Scientist: The target is dynein light chain from Paragonimus: MSTELNALEKGSIVIRHLDLSEEMKMDAIKFSEEALQCKMAPKTMSFHIKQEFERKYGPVWHCVVGKNFASYVTHEAEHFIHFLLGDLGIILYKCGESSMRKTGDQVPEDYI

The starting minibinder is: QRFRVEFEVRNDDDDDVVAAYVATVEDAEEAEAEAEVVEDEDLTTITFTMRYRKGGRRYDTTLIVFLPNPS

Predicted structure:
């Protein structure tokens, strides 16, 4: 049953960058898997994930979902995750006040 | 009241969604969003900036999306 359950989830999780508590990390994965299981389009997924986080943890969160992108975002310390769910990249972060530390994907030097 | 901005970038050749984003902010004031596209030989850079005020505090977020150009 566990092998069949993994196939039903239809995706692997790969963490690219983690700056969240363990609870928030597990929720980010959970809400993303829910969206995928409901066959949401990427834009709908991004909205679903941000809404769930805002309901549980308070405003304001931003979520980007898509394929083949790298990104750089401003965020509050300890409020950022970048992970892959199957072939989808997902970034979820909380916008900090204007003077907050910045973190995110960089354009790789070997990207070219 | 709710401020909502959404964008979606698609690869026209593949019809894939490269990046998608929906921002909503409840009780936001002075909210604005901008997008700037810069294309180089090997890379397209899209910079999204969103600013708003909430609870008397000012917030900024900048999202930069990098897309390799096919060659």
């Amino acid at each position: 049953m566990s092998t069949e359950l993994n196939a039903l989830e239809k995706g692997s999780i790969v963490i690219r960058h983690l700056d969240l508590s363990e609870e928030m990390k597990m929720d980010a994965i959970k809400f993303s898997e829910e969206a995928l299981q409901c066959k949401m389009a990427p834009k709908t997924m991004s909205f679903h994930i941000k809404q769930e986080f805002e309901r549980k943890y308070g405003p304001v969160w931003h979520c980007v979902v898509g394929k083949n992108f790298a990104s750089y975002v401003t965020h509050e310390a300890e409020h950022f995750i970048h992970f892959l769910l199957g072939d989808l990249g997902i970034i979820l972060y909380k916008c900090g006040e204007s003077s907050m530390r910045k973190t995110g994907d960089q354009v790789p030097e070997d990207y070219i | 009241q709710r401020f909502r901005v959404e964008f979606e970038v698609r690869n026209d050749d593949d019809d894939d969604v490269v990046a998608a984003y929906v921002a909503t902010v409840e009780d936001a004031e002075e909210a604005e969003a901008e997008a700037e596209v810069v294309e180089d030989e090997d890379l397209t850079t899209i910079t999204f900036t969103m600013r708003y005020r909430k609870g008397g505090r000012r917030y900024d977020t900048t999202l930069i999306v990098f897309l390799p150009n096919p060659s």

Colleague: All structures and binding outcomes here are predictions, with no measurements behind them.

Scientist: Do the binder mutations F7L and R57K weaken or strengthen the association?

Colleague: They are predicted to weaken it. Binder R57 rests against target E97, and F7 grazes target K43. Lysine keeps the charge but may pack less well than arginine's flat tip. The variant has no reliable pose, so that is only an inference.

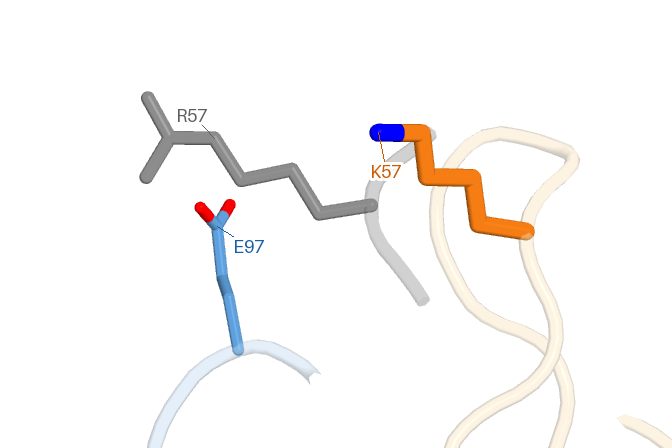
R57K beside target E97, with the old side chain gray, the new one orange and the target blue. The close-ups each come from a single predicted structure, whose polar contacts are dashed; the text counts only contacts that most of the models share.

Scientist: Should I worry that D42A with T62V might wreck binding?

Colleague: Yes, binding is predicted to worsen. Binder D42 sits in a loop without lasting target contact, and T62 only brushes target Y72, V73 and T74. The variant's placement is uncertain, and these contacts don't explain the loss.

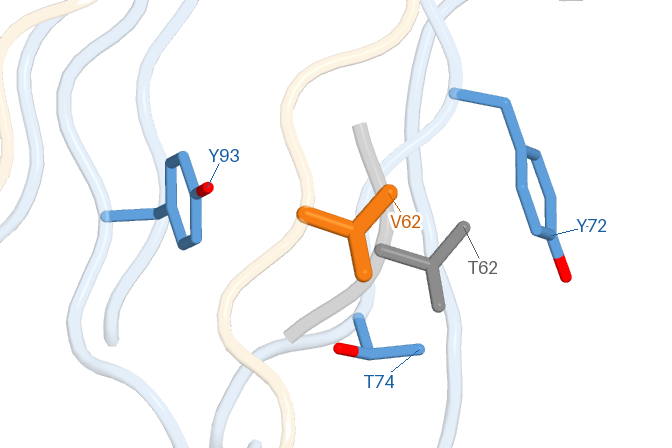
T62V with target Y72, T74 and Y93.

Scientist: How do A19L, A20M and F66I compare with the baseline?

Colleague: They probably match it, so the baseline stays. Binder L19 reaches target V64 as well as F69, and M20 preserves alanine's contacts. Binder I66 keeps its backbone hydrogen bond but loses the ring's packing against target A70, S71 and V107. Gains and losses, including some elsewhere, may cancel.

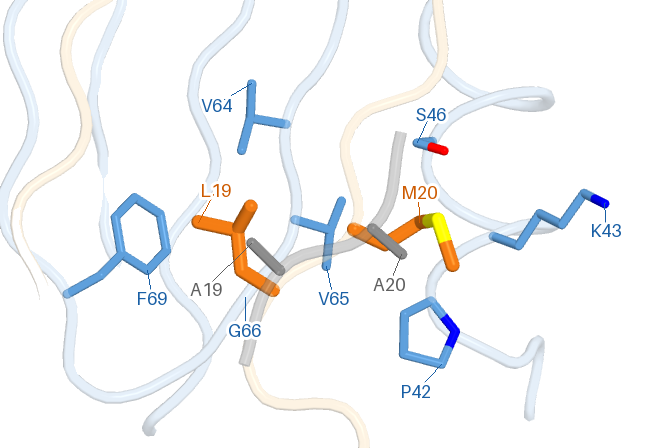
A20M and A19L with target P42, K43, V64 and F69.

Scientist: What's the likely effect of F7L, A20D and D60S?

Colleague: Likely a loss, with no dependable pose. Binder A20 lies against target P42 and K43 and pairs its backbone with V65, where a partly buried charge could be costly. Binder D60's hydrogen bond to target S98 is also at risk.

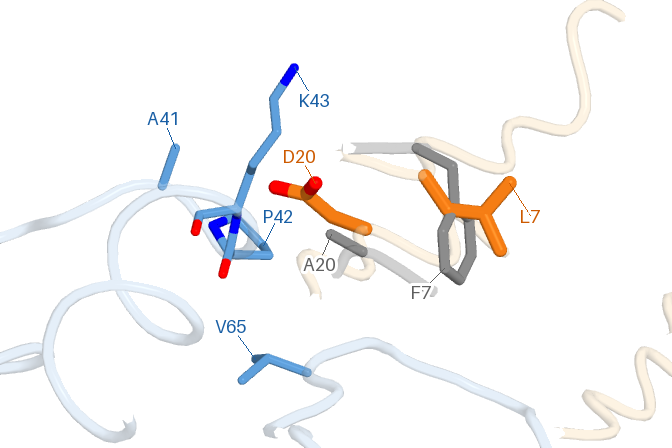
A20D and F7L with target P42, K43 and V65.

Scientist: Is it true that T24E, L63S and I64V would leave binding unaffected?

Colleague: No, predicted binding drops. Binder T24 contacts target F47, binder L63 covers target V64 and V73, and binder I64 pairs with target Y72. New contacts are uncertain, but small, polar serine may leave a hydrophobic patch uncovered.

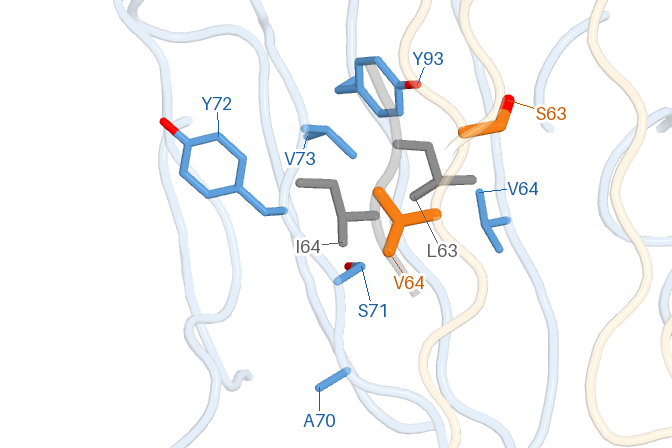
I64V and L63S with target V64, Y72 and V73.

Scientist: Do E6N, F66Y and P68F weaken or strengthen binding?

Colleague: They are expected to weaken it, and no clear pose emerges. Neutral asparagine cannot keep binder E6's salt bridge to target K43. Binder F66 and P68 touch target V107 and Y111 respectively, where added bulk might also hurt.

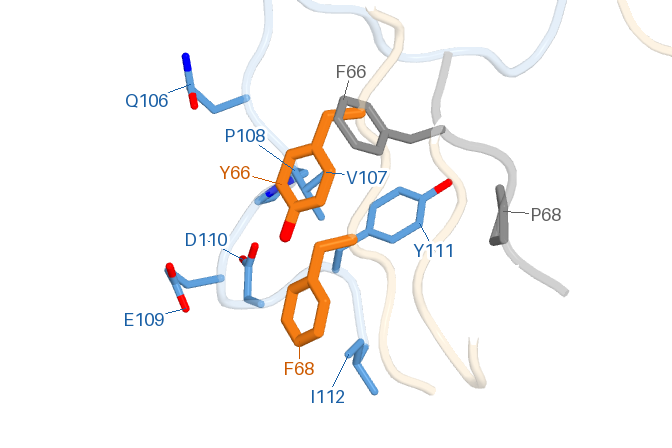
F66Y and P68F with target V107 and Y111.

Scientist: I'm worried T62L alone might wreck binding. Should I be?

Colleague: On this baseline, yes: predicted binding worsens. Binder T62 only skims the target strand around Y72, and the leucine variant cannot be placed reliably. The contacts offer no clear reason.

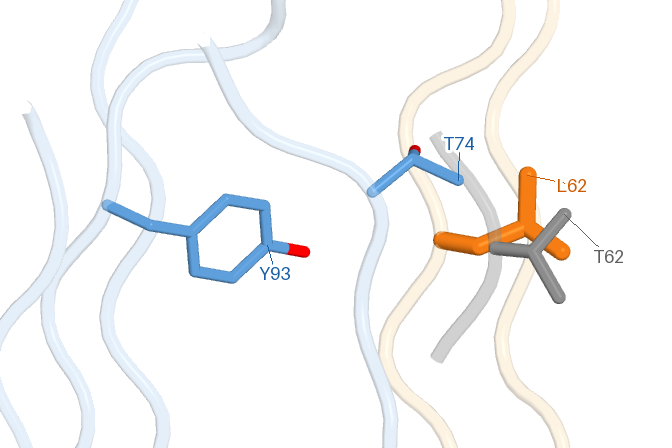
T62L with target T74 and Y93.

Scientist: Evaluate V17E with Y21L against the baseline.

Colleague: The pair probably underperforms it. Binder V17 leans on target P42, while binder Y21 hydrogen-bonds to target H62 and touches V64. One mutation puts charge at a nonpolar contact and the other removes a hydrogen-bonding ring. The pose is unresolved, and this round cannot separate them.

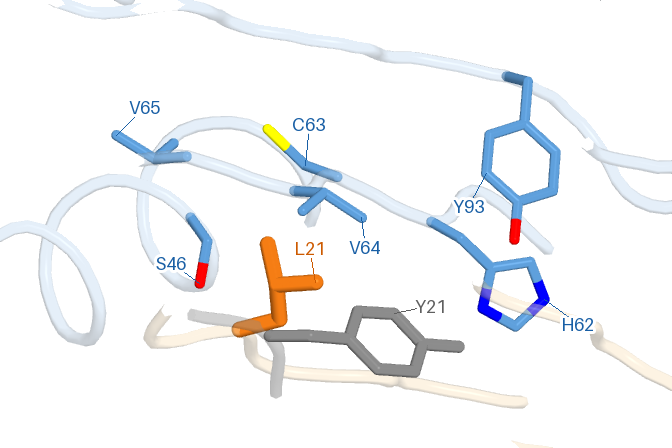
Y21L with target H62, V64 and Y93.

Scientist: What's the likely effect of F7V, E8N and A20F?

Colleague: Likely a loss, with the binding geometry unclear. Binder F7 and E8 hardly reach target K43, whereas A20 sits directly against it. A rigid ring there might crowd the paired strands, though shrinking F7 could also unsettle the binder's fold.

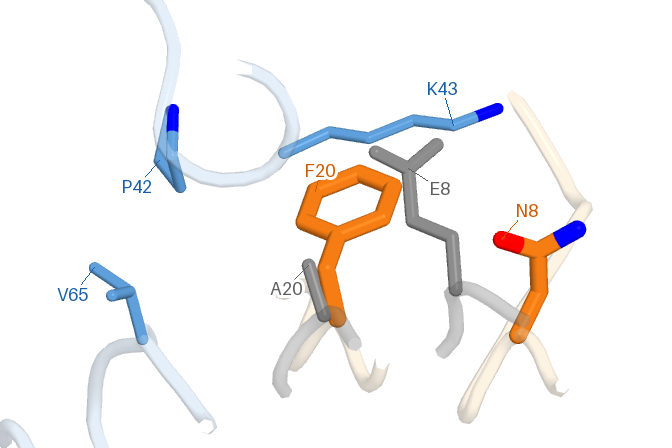
A20F and E8N with target P42, K43 and V65.

Scientist: Would Y21L with I64V leave binding unaffected?

Colleague: No, predicted binding rises greatly, making this the new baseline. Binder L21 keeps contact with target V64 but gives up H62, which binder M50 now covers. At binder position 64, the backbone hydrogen bond moves from target Y72 to A70, suggesting that the smaller side chains let the strands realign.

Both mutations appeared in losing rounds, so either their companions did the harm or these two need each other.

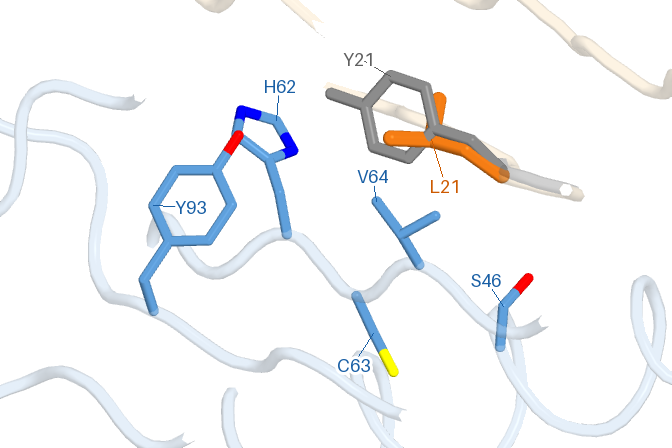
Y21L with target H62, C63 and V64.

Scientist: On that baseline, do V17E, A19V and D60R weaken or strengthen the association?

Colleague: They weaken it sharply in the prediction, leaving no trustworthy pose. Binder V17 and A19 meet target P42 and F69 respectively, while binder D60 grazes target K102. Glutamate may suit the proline poorly, and arginine could repel the lysine.

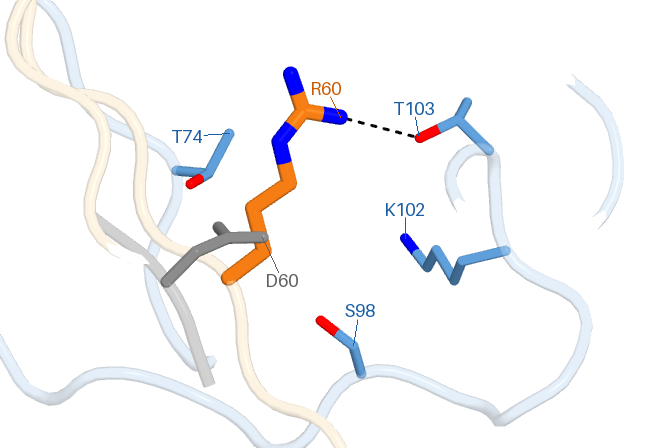
D60R with target T74, S98 and K102.

Scientist: Should I worry about L63S by itself?

Colleague: Yes, binding is predicted to worsen severely. Binder L63 now nestles against target V64 and S71, and the serine variant finds no convincing fit. This isolated mutation suggests that the position needs hydrophobic bulk.

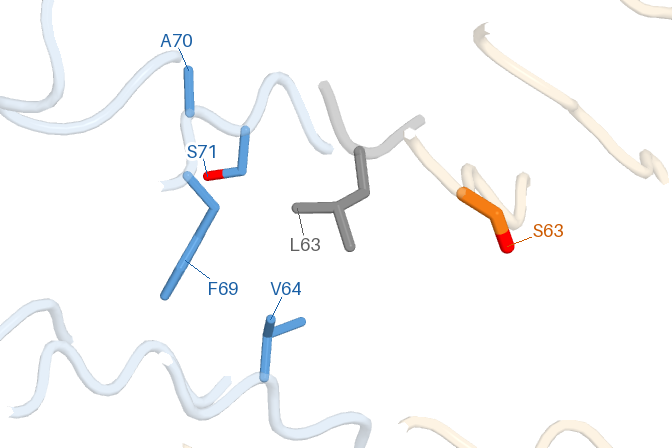
L63S with target V64, F69 and S71.

Scientist: How do A20W, R57Y and T62I compare with the baseline?

Colleague: They probably fall far below it. Tyrosine forfeits binder R57's salt bridge to target E97, and tryptophan may crowd target P42 and K43. Binder T62 now pairs its backbone with target Y72, but whether isoleucine keeps that bond is unresolved.

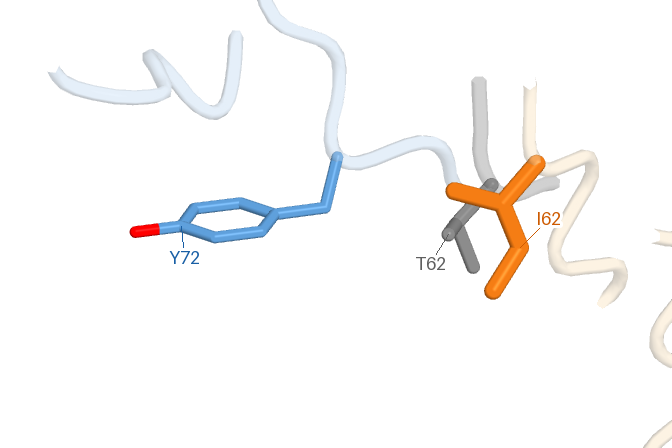
T62I with target Y72.

Scientist: What's the likely effect of T24E, D60R and F66Y?

Colleague: Likely a large loss. Binder T24's backbone bonds to target K50, and binder F66 lies against target A70 and Y111. Tyrosine's hydroxyl might fit poorly, or the charge reversal near target K102 might hurt. With no credible new pose, the cause stays open.

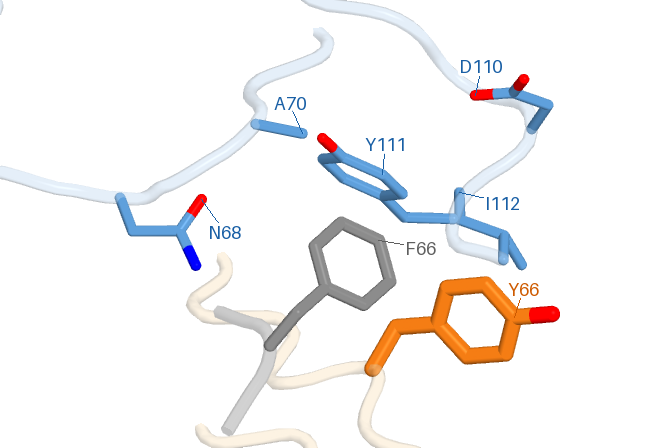
F66Y with target A70 and Y111.

Scientist: Is it true that E6N, E8V and A20P would leave binding unaffected?

Colleague: No, predicted binding drops steeply, and the placement becomes unreliable. All three original residues contact target K43, with E6 supplying a salt bridge. Besides that lost charge, proline lacks an amide hydrogen and could break the backbone pairing with target V65.

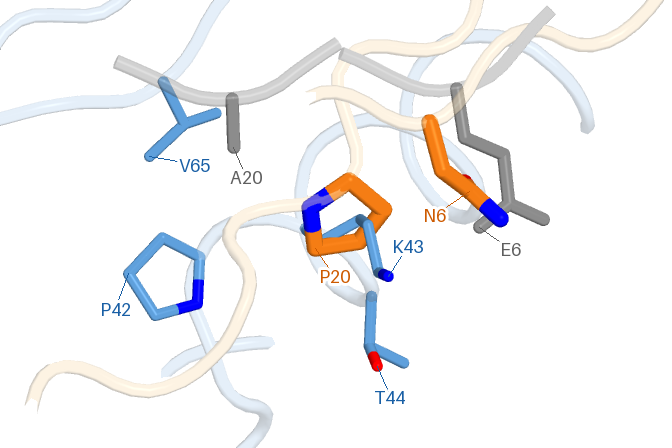
A20P and E6N with target P42, K43 and V65.

Scientist: Do K54N, D60E and T62L weaken or strengthen binding?

Colleague: They are predicted to strengthen it, and all three join the baseline. Binder N54 trades lysine's contact with target V60 for a hydrogen bond to target E97's backbone. Binder E60 pairs its backbone with target T74, while L62 keeps the backbone bond to target Y72 and adds packing there. Binder Y52 and Y59 gain hydrogen bonds to target C95 and E76 respectively, though binder R58 lets go of target S98.

T62L alone hurt earlier, so leucine may depend on the realigned strand or on its companions. No single mutation can take the credit.

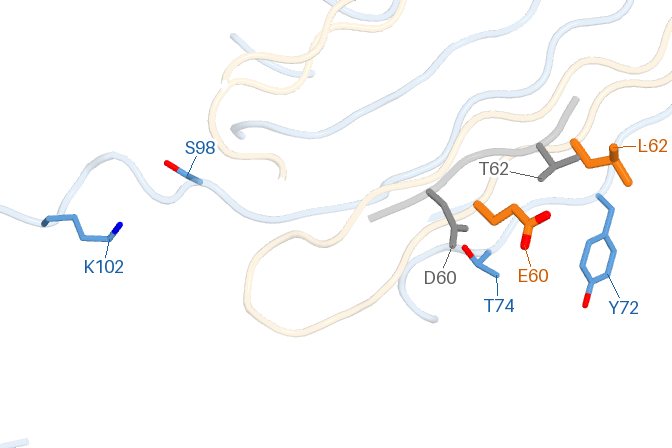
D60E and T62L with target Y72, T74, S98 and K102.

Scientist: I'm worried Y52R might wreck binding. Should I be?

Colleague: Yes, predicted binding is far worse, with no settled pose. Binder Y52 hydrogen-bonds to target H62 and the backbone of C95. Flexible, charged arginine probably cannot reproduce the geometry of that ring and hydroxyl.

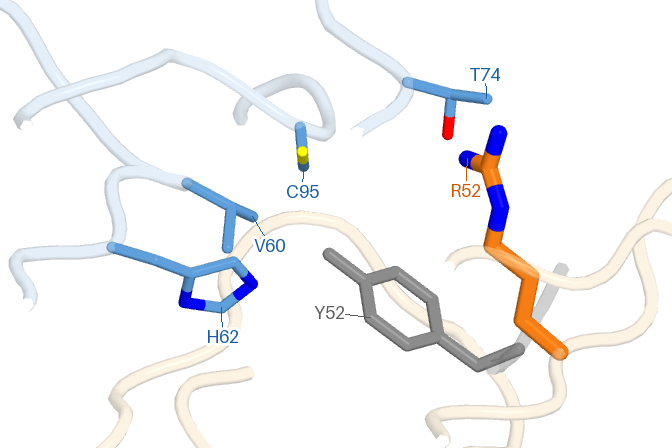
Y52R with target V60, H62 and C95.

Scientist: Evaluate D14N against the baseline.

Colleague: It probably outperforms it, and is kept. The mutation removes a negative charge from a binder loop, but neither residue holds a stable contact with the target, so contacts don't explain the gain.

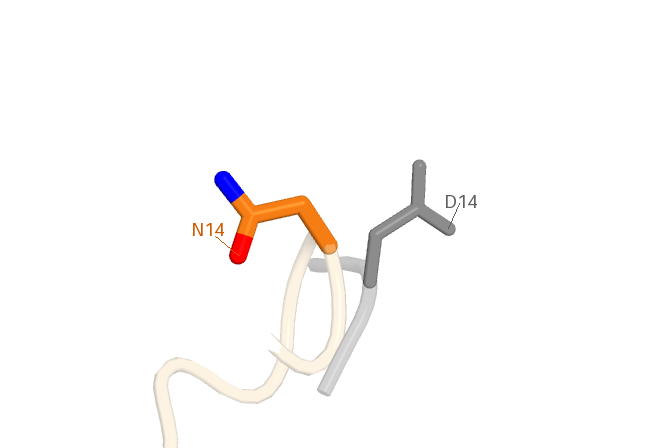
D14N, with no target residue close enough to draw.

Scientist: Which design is best overall?

Colleague: The one carrying D14N, Y21L, K54N, D60E, T62L and I64V, predicted to bind far better than the start, with a confidently modelled interface: QRFRVEFEVRNDDNDDVVAALVATVEDAEEAEAEAEVVEDEDLTTITFTMRYRNGGRRYETLLVVFLPNPS

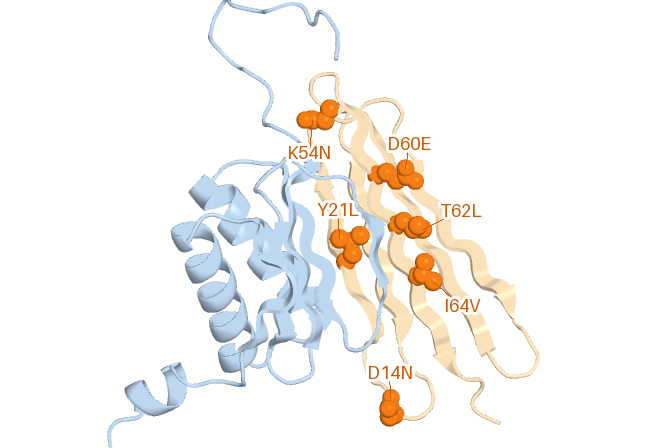
The final complex, with the target pale blue, the binder pale orange and side chains that differ from the start as orange spheres.

Scientist: What does this target want from a binder?

Colleague: The predictions favor backbone pairing along two stretches: binder positions 17 to 20 with target V65, K67 and N68, and binder E60, L62 and V64 with target T74, Y72 and A70. Nonpolar side chains accompany it, with binder L21 and L63 on target V64, binder M50 on target H62, and binder L62 on target Y72 in the realigned strand. Polar contacts include binder Y52 with target H62 and C95, binder N54 with target E97's backbone, and acidic binder E6 with target K43.

The clearest things to avoid are serine at binder position 63 and arginine at 52. Less firmly, since these come from combined mutations, the predictions favor keeping binder 17 nonpolar, 6 and 60 acidic, and 20 as alanine or methionine rather than aspartate, proline or an aromatic residue.